# Changing a nanobody at its interface with a CdiI domain protein

A tryptophan flanked by aspartates sits in a loop of our target, a CdiI immunity protein domain-containing protein from Mesorhizobium. That loop and the neighboring helices form the site for a nanobody.

Target sequence: MTDAVEDTEEPISAILLNQRYRNHLIGYFSWVSSFQEQREYQATVPLVHVPHEAFNQWEDYASDRILDHYVEPVFSKDEQEALRAFRDVWNSASDDTPQRLPSLEELIGTESWERLRIAAEKALEVFMRRGPFDWDREEFPMH

Starting nanobody: EVQLVESGGGVVQPGGSLRLSCVASRISLKYAWMAWYRQTPGNQRDWLATIFSSGRKFYADSVKGRFTVSRDNAKNTVYLQMNSLRPEDTALYYCRDVQGSYWGQGTLVTVSS

Modelled complex:
């Protein structure tokens, strides 16, 4: 009973790594764009401050250096543009938000949190033109 | 262990309709990001539709307007209603829990005259 692929510990390709990050970004945009999904997240992880996660996960997935690696074929030009458009709104929301973030329920309905939600929704719509990719199989093989 | 079981495939004439079901066990679909895919021999799986836990739905251009994804959380089930079927819709159809990377075994749809 050997799982040779999982047990080889071979480095994943840049293509596959980007496919996985792209799926993570879809998940991020999904929950940030929906107050219902934000509340579900907070309810399932009550010791985590979900508003902080909205900022921290973006930093983890899409720091300026990381964004430069999100290129074709895994990230279409429209998707790359959507990431930068979201980043602009995220930067503005981050600058306008106090260092000690309020609770999720206090943020829901504020102008800045609504702008962030809408920006995530726009990005999600762009990414969902192609949907999620495979976690474990390259969809863009070399010729 | 988590299981996803598709059903409802079959043989149908062009222009016909089928409704696929995907029943999950050992996970709750309430919080799941669920998707439908299809695969023809020798090709990669093609994404068709997604339904998020919020109920928001997205479709590939090739099926938009013809296919509808839905969920019934009380039955732990996701559906794919397929209308106006074409011969090129012939494929093995899979449901997927995208976040957990779980796949069903597939249900075969054949569209032929």
């Amino acid at each position: 009973m050997t799982d040779a692929v999982e047990d080889t510990e071979e480095p994943i390709s840049a293509i596959l790594l980007n496919q996985r990050y792209r799926n993570h970004l879809i998940g991020y945009f999904s929950w940030v764009s929906s107050f219902q999904e934000q509340r579900e997240y907070q309810a399932t992880v009550p010791l985590v401050h979900v508003p902080h996660e909205a900022f921290n996960q973006w930093e983890d997935y899409a720091s300026d250096r990381i964004l430069d690696h999100y290129v074709e074929p895994v990230f279409s030009k429209d998707e790359q543009e959507a990431l930068r458009a979201f980043r602009d709104v995220w930067n503005s929301a981050s600058d306008d938000t106090p260092q000690r973030l309020p609770s999720l329920e206090e943020l829901i309905g504020t102008e800045s949190w609504e702008r962030l939600r809408i920006a995530a929704e726009k990005a999600l719509e762009v990414f969902m033109r192609r949907g999620p990719f495979d976690w474990d199989r390259e969809e863009f093989p070399m010729h | 262990e988590v299981q996803l079981v598709e059903s409802g495939g079959g043989v149908v004439q062009p222009g016909g309709s089928l409704r696929l079901s995907c029943v999950a066990s050992r996970i709750s679909l309430k919080y799941a990001w669920m998707a439908w895919y299809r695969q023809t021999p020798g090709n990669q799986r093609d994404w068709l539709a997604t339904i998020f836990s919020s109920g928001r739905k997205f479709y590939a251009d090739s099926v938009k307007g013809r296919f509808t994804v839905s969920r019934d959380n009380a039955k732990n089930t996701v559906y794919l209603q397929m209308n106006s079927l074409r011969p090129e819709d012939t494929a093995l159809y899979y449901c997927r829990d995208v976040q957990g990377s779980y796949w069903g075994q597939g249900t075969l749809v054949t569209v032929s005259s």

Every structure here, and every gain, loss or tie, is computed rather than measured. Numbering is sequential along each chain and follows no antibody scheme. Each mutant is built from and compared with the reference, the best design so far.

## V98M

Does V98M help or hurt predicted binding?

Result: It helps.

In CDR3, valine rests against target P132 and makes a backbone hydrogen bond to target W135. Methionine keeps the proline contact without that bond, while binder R96 settles against W135. A longer, flexible hydrophobic side chain may fit this loop better. This mutant becomes the reference.

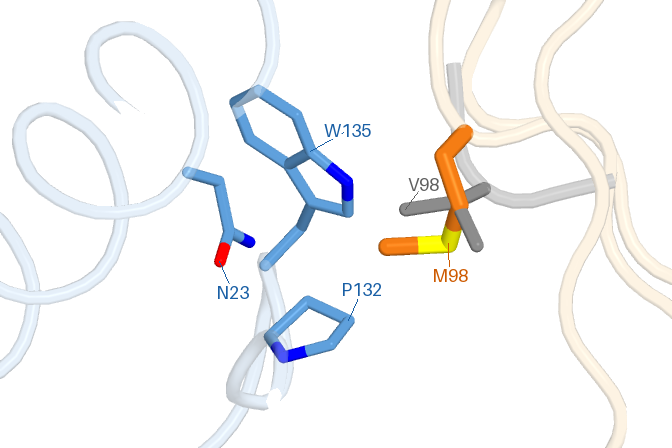
V98M, with the old side chain gray, the new one orange, and target N23, P132 and W135 blue. Here and below, any dashes link polar atoms that lie close in one sampled model; some don't hold up in repeat predictions, and the text doesn't count them.

## S53P+R56K+S101G

What does S53P+R56K+S101G do to modelled binding?

Result: It has little effect.

In CDR2, P53 trades a hydrogen bond to target E40 for packing against E37. R56 forms salt bridges with target E121 and E125; lysine keeps the former and hydrogen-bonds to target S33, but approaches the target's positive R117. In CDR3, G101 gives up a faint contact with target W135, and framework Y37 loses its hydrogen bond to the target's P132 backbone. Gains and losses may cancel. The reference stays.

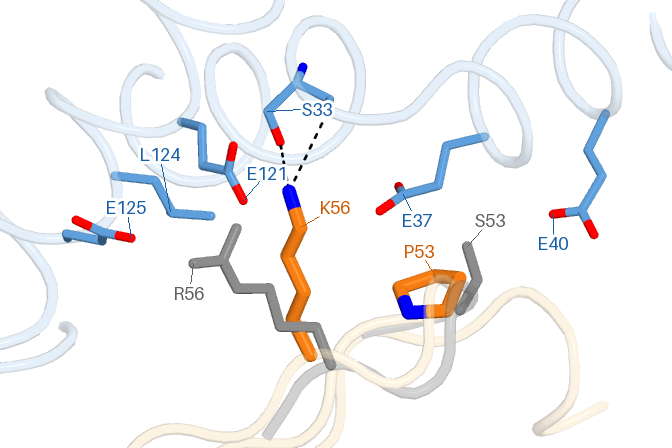
R56K and S53P near target S33, E37, E40, E121 and E125.

## Y31M+R96E

Is Y31M+R96E predicted to strengthen or weaken binding?

Result: It is predicted to strengthen it.

In CDR1, M31 lies against target E40 as tyrosine does. In CDR3, E96 only grazes target W135, where arginine packs. Binder Y37 and S53 lose their hydrogen bonds to target P132 and E40, so the contacts do not explain the gain. Both changes carry forward.

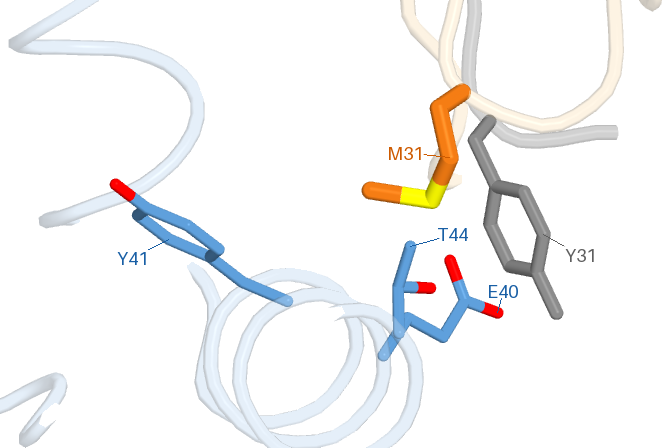
Y31M beside target E40, Y41 and T44.

## R56Q+S101F

Is R56Q+S101F expected to help or hurt?

Result: It is expected to hurt.

In this reference, R56 hydrogen-bonds to target S30 and S33 and pairs with E37. Glutamine manages only glancing contacts, and binder S54 loses a hydrogen bond to E37, although binder S53 gains packing there. F101 meets target W135 just as serine does. The thinner polar network may be responsible, but neither change is tested alone. Both are dropped.

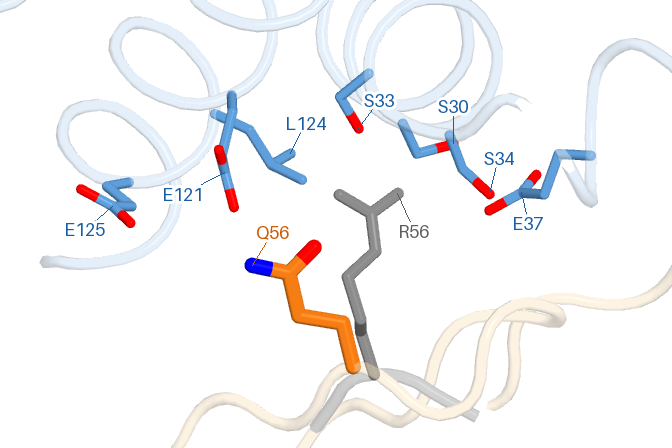
R56Q among target S30, S33, E37 and E121.

## T50L+F52Y+S101N

How does T50L+F52Y+S101N affect predicted binding?

Result: It impairs it severely.

In the reference's CDR2, T50 touches target M128, and F52 nestles among target I26, S30, L124 and M128. Binder S101 rests on target W135. The mutant cannot be placed reliably, so its contacts are unknown. Extra bulk or a hydroxyl may suit the largely hydrophobic patch around M128 poorly. The reference stands.

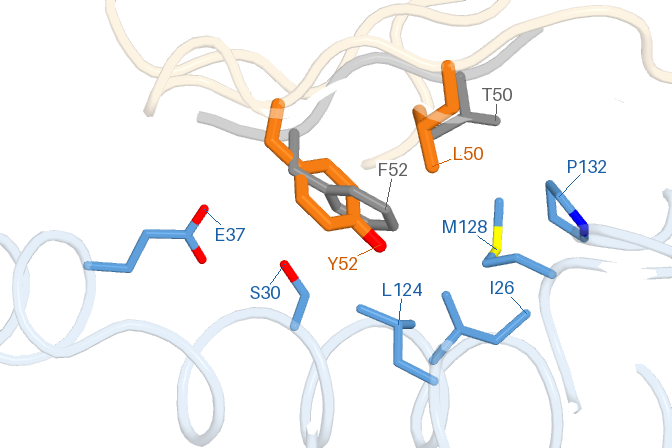
F52Y and T50L with target I26, S30, L124 and M128.

## S53G+R56K+S101N

Should we expect stronger or weaker binding from S53G+R56K+S101N?

Result: The prediction is stronger binding.

N101 keeps the packing on target W135 and adds a hydrogen bond to D136, a natural partner for an amide. K56 keeps hydrogen bonding to target S33 and moves its salt bridge from E37 to E121, despite nearby target R117. G53, like serine, hardly touches the target.

Elsewhere, binder M31 and W33 gain contacts with target E37 and N23, respectively, while binder S54 loses a hydrogen bond to E37. No single change can take the credit, and all three enter the reference.

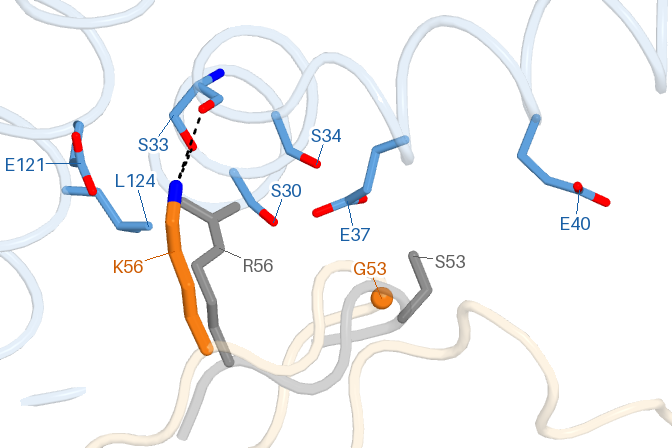
R56K and S53G near target S30, S33, E37 and E121.

## F52E+G53N+S54F

Does F52E+G53N+S54F help or hurt modelled binding?

Result: It hurts badly.

No dependable arrangement of the complex emerges. Glutamate would bring a charge into the hydrophobic patch that F52 covers, a plausible cause. The other changes add bulk near target E37, which G53 skims and S54 holds through packing and a backbone hydrogen bond. None is kept.

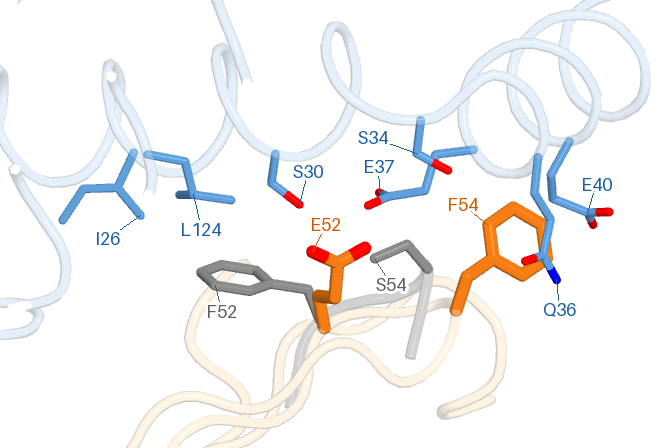
S54F and F52E laid onto the reference's pose, with target I26, S30, E37 and L124.

## K30R+F52V+F58S

What happens to computed binding with K30R+F52V+F58S?

Result: It is greatly impaired.

K30, in CDR1, only brushes target E40. F58, in CDR2, lies along target L124, E125 and M128, sharing the leucine and methionine with F52. The mutant's placement is uncertain, but swapping both rings for small side chains probably leaves that surface poorly covered. The reference is unchanged.

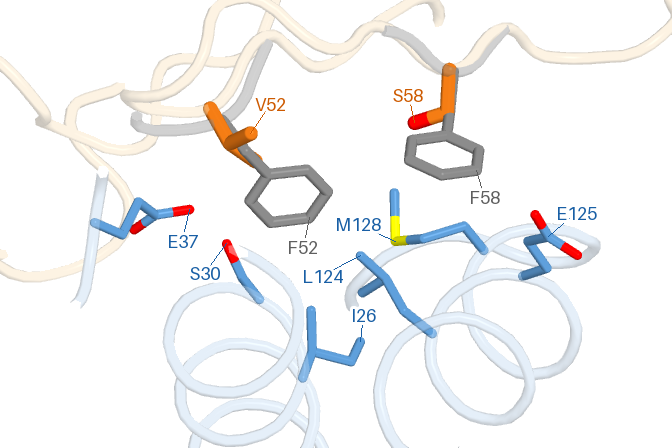
F52V and F58S overlaid on the reference's pose, with target I26, L124, E125 and M128.

## F58Y

Is F58Y predicted to strengthen or weaken binding?

Result: Neither; predicted binding stays about the same.

Tyrosine covers target L124, E125 and M128 as phenylalanine does. The ring seems to do the work, with room to spare for a hydroxyl. The reference keeps F58.

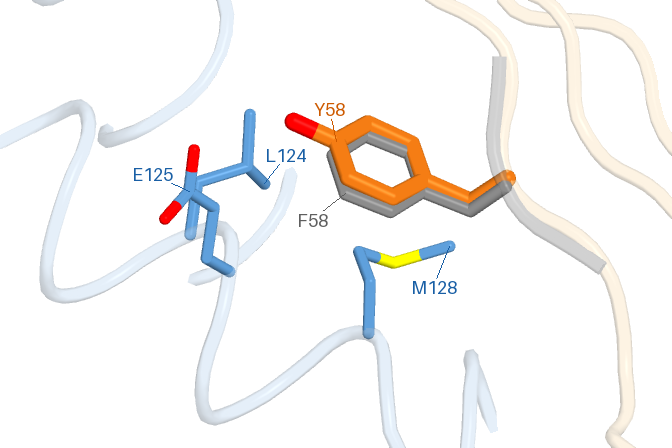
F58Y against target L124, E125 and M128.

## S54G+N101K

Does S54G+N101K help or hurt in the prediction?

Result: Neither.

G54 loses its packing against target E37 but retains the backbone hydrogen bond, which needs no side chain. K101 stays on target W135 without the bond to D136. The lost contacts appear dispensable here, though neither change is adopted.

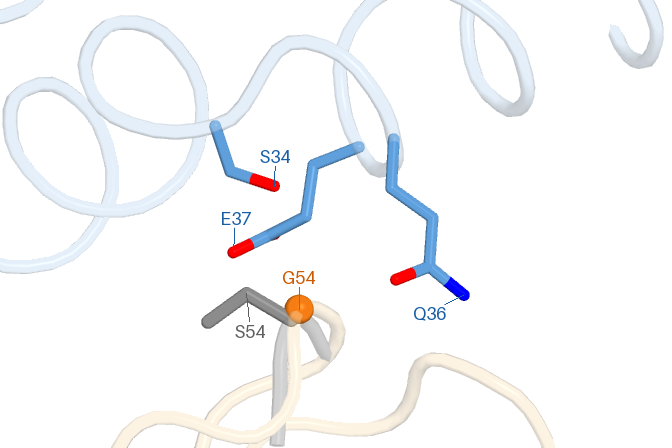
S54G beside target S34, Q36 and E37.

## W33Y

What does W33Y do to predicted binding?

Result: It impairs it.

This CDR1 tryptophan reaches from target N23, I26 and G27 on a helix to P132 in the loop. Tyrosine touches target G27 and S30 and hydrogen-bonds to the G27 backbone, but lets go of the rest. The new bond apparently cannot replace the broad indole's coverage. W33 stays.

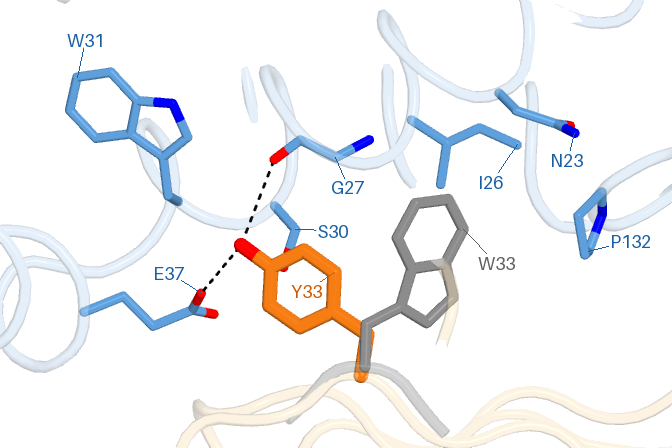
W33Y among target N23, I26, G27, S30 and P132.

## T50S+S54E+F58V

Is T50S+S54E+F58V expected to bind more strongly or more weakly?

Result: It is expected to bind much more weakly.

The mutant finds no convincing position on the target. T50 and F58 both contact target M128 in the reference, so shrinking them may strip away packing. E54 could also repel target E37, which serine lies against. The changes are discarded.

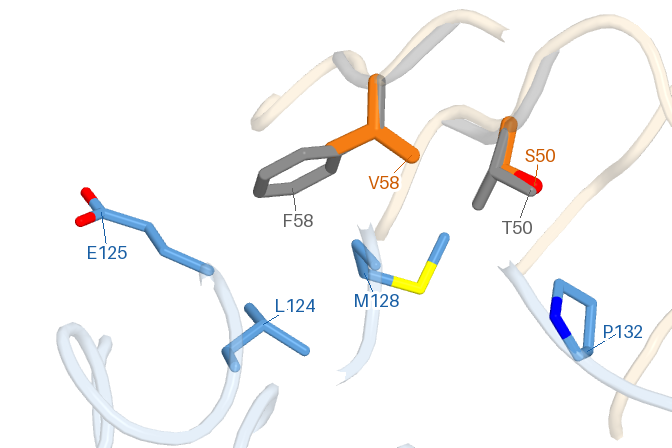
F58V and T50S superimposed on the reference's pose, with target L124, E125, M128 and P132.

## G53R+F58Q

Does G53R+F58Q help or hurt computed binding?

Result: It hurts a great deal.

Q58 still reaches target M128 but loses L124 and E125. R53 packs against target E37, which glycine scarcely meets, while binder M31 loses its contact there. Framework Q44 gains target E139, and binder K56 no longer sits close to target R117. Losing the ring at 58 is the likeliest cause, though R53 may contribute. The reference holds.

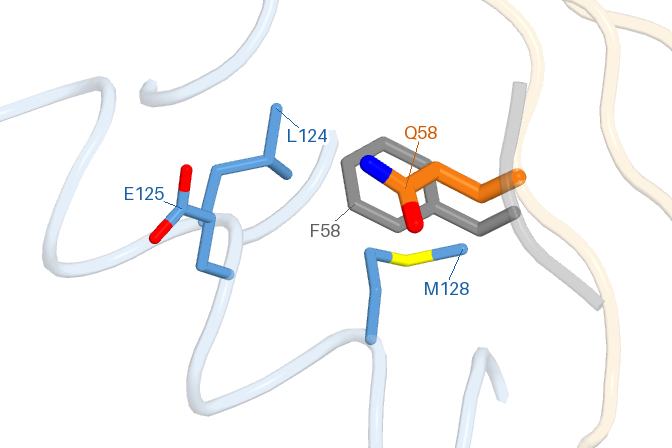
F58Q beside target L124, E125 and M128.

## K30Y+K56S

How does K30Y+K56S affect modelled binding?

Result: It leaves it about the same.

Y30 turns a marginal contact with target E40 into packing. S56 has no stable partner, giving up the bonds to target S33 and E121 but also escaping R117's like charge. Either lysine contributes little overall or tyrosine makes up for its loss. Neither change carries forward.

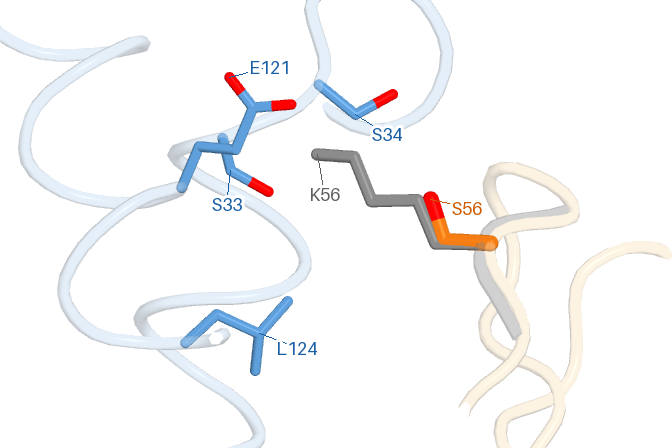
K56S near target S33, S34, E121 and L124.

## F52W+K56R

Is F52W+K56R predicted to strengthen or weaken binding?

Result: It is predicted to weaken it sharply.

W52 retains target I26, S30 and M128 but loses L124. R56 hydrogen-bonds to target S33 without the E121 salt bridge. Binder M31 loses target E37, while binder S54 gains a hydrogen bond there and Q44 reaches target E139. Since earlier references accommodate R56, an oversized ring at 52 is the more plausible cause. The reference stays.

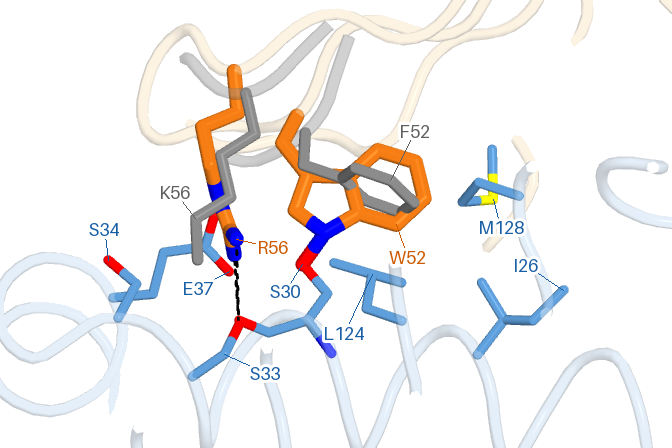
F52W and K56R with target I26, S30, S33, L124 and M128.

## V98M+Y31M+R96E+S53G+R56K+S101N

The best design combines these six changes. It is predicted to bind far better than the starting nanobody, and its interface is modelled with confidence.

Final sequence: EVQLVESGGGVVQPGGSLRLSCVASRISLKMAWMAWYRQTPGNQRDWLATIFGSGKKFYADSVKGRFTVSRDNAKNTVYLQMNSLRPEDTALYYCEDMQGNYWGQGTLVTVSS

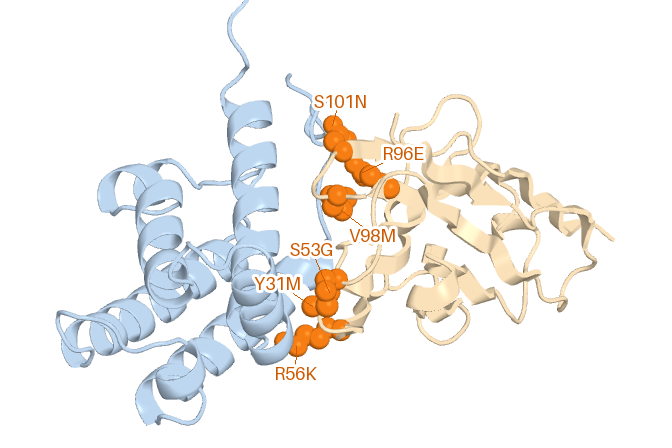
The whole final complex, with the target pale blue, the binder pale orange and side chains that differ from the start as orange spheres.

## What does this target want from a binder?

Above all, the predictions favor aromatic cover over target I26, L124, M128 and P132. Binder W33, F52 and F58 supply it, alongside T50 and the untested framework W47. Position 33 prefers tryptophan to tyrosine, and 58 accepts phenylalanine or tyrosine. Every mutant replacing F52 or T50 fares far worse, although each carries other changes too.

Along the target loop, the predictions favor methionine over valine at binder position 98, against P132. Binder N101 beside target W135 and D136, M31 beside target E37 and E40, and K56 beside target E121 all belong to favored combinations, as do G53 and E96, but their individual worth is unresolved. Positions 30, 54, 56 and 101 each tolerate some variation.

The predictions argue against resizing or adding polarity to F52, removing the ring at 58, or shrinking W33. An added hydrogen bond is no dependable substitute for that packing.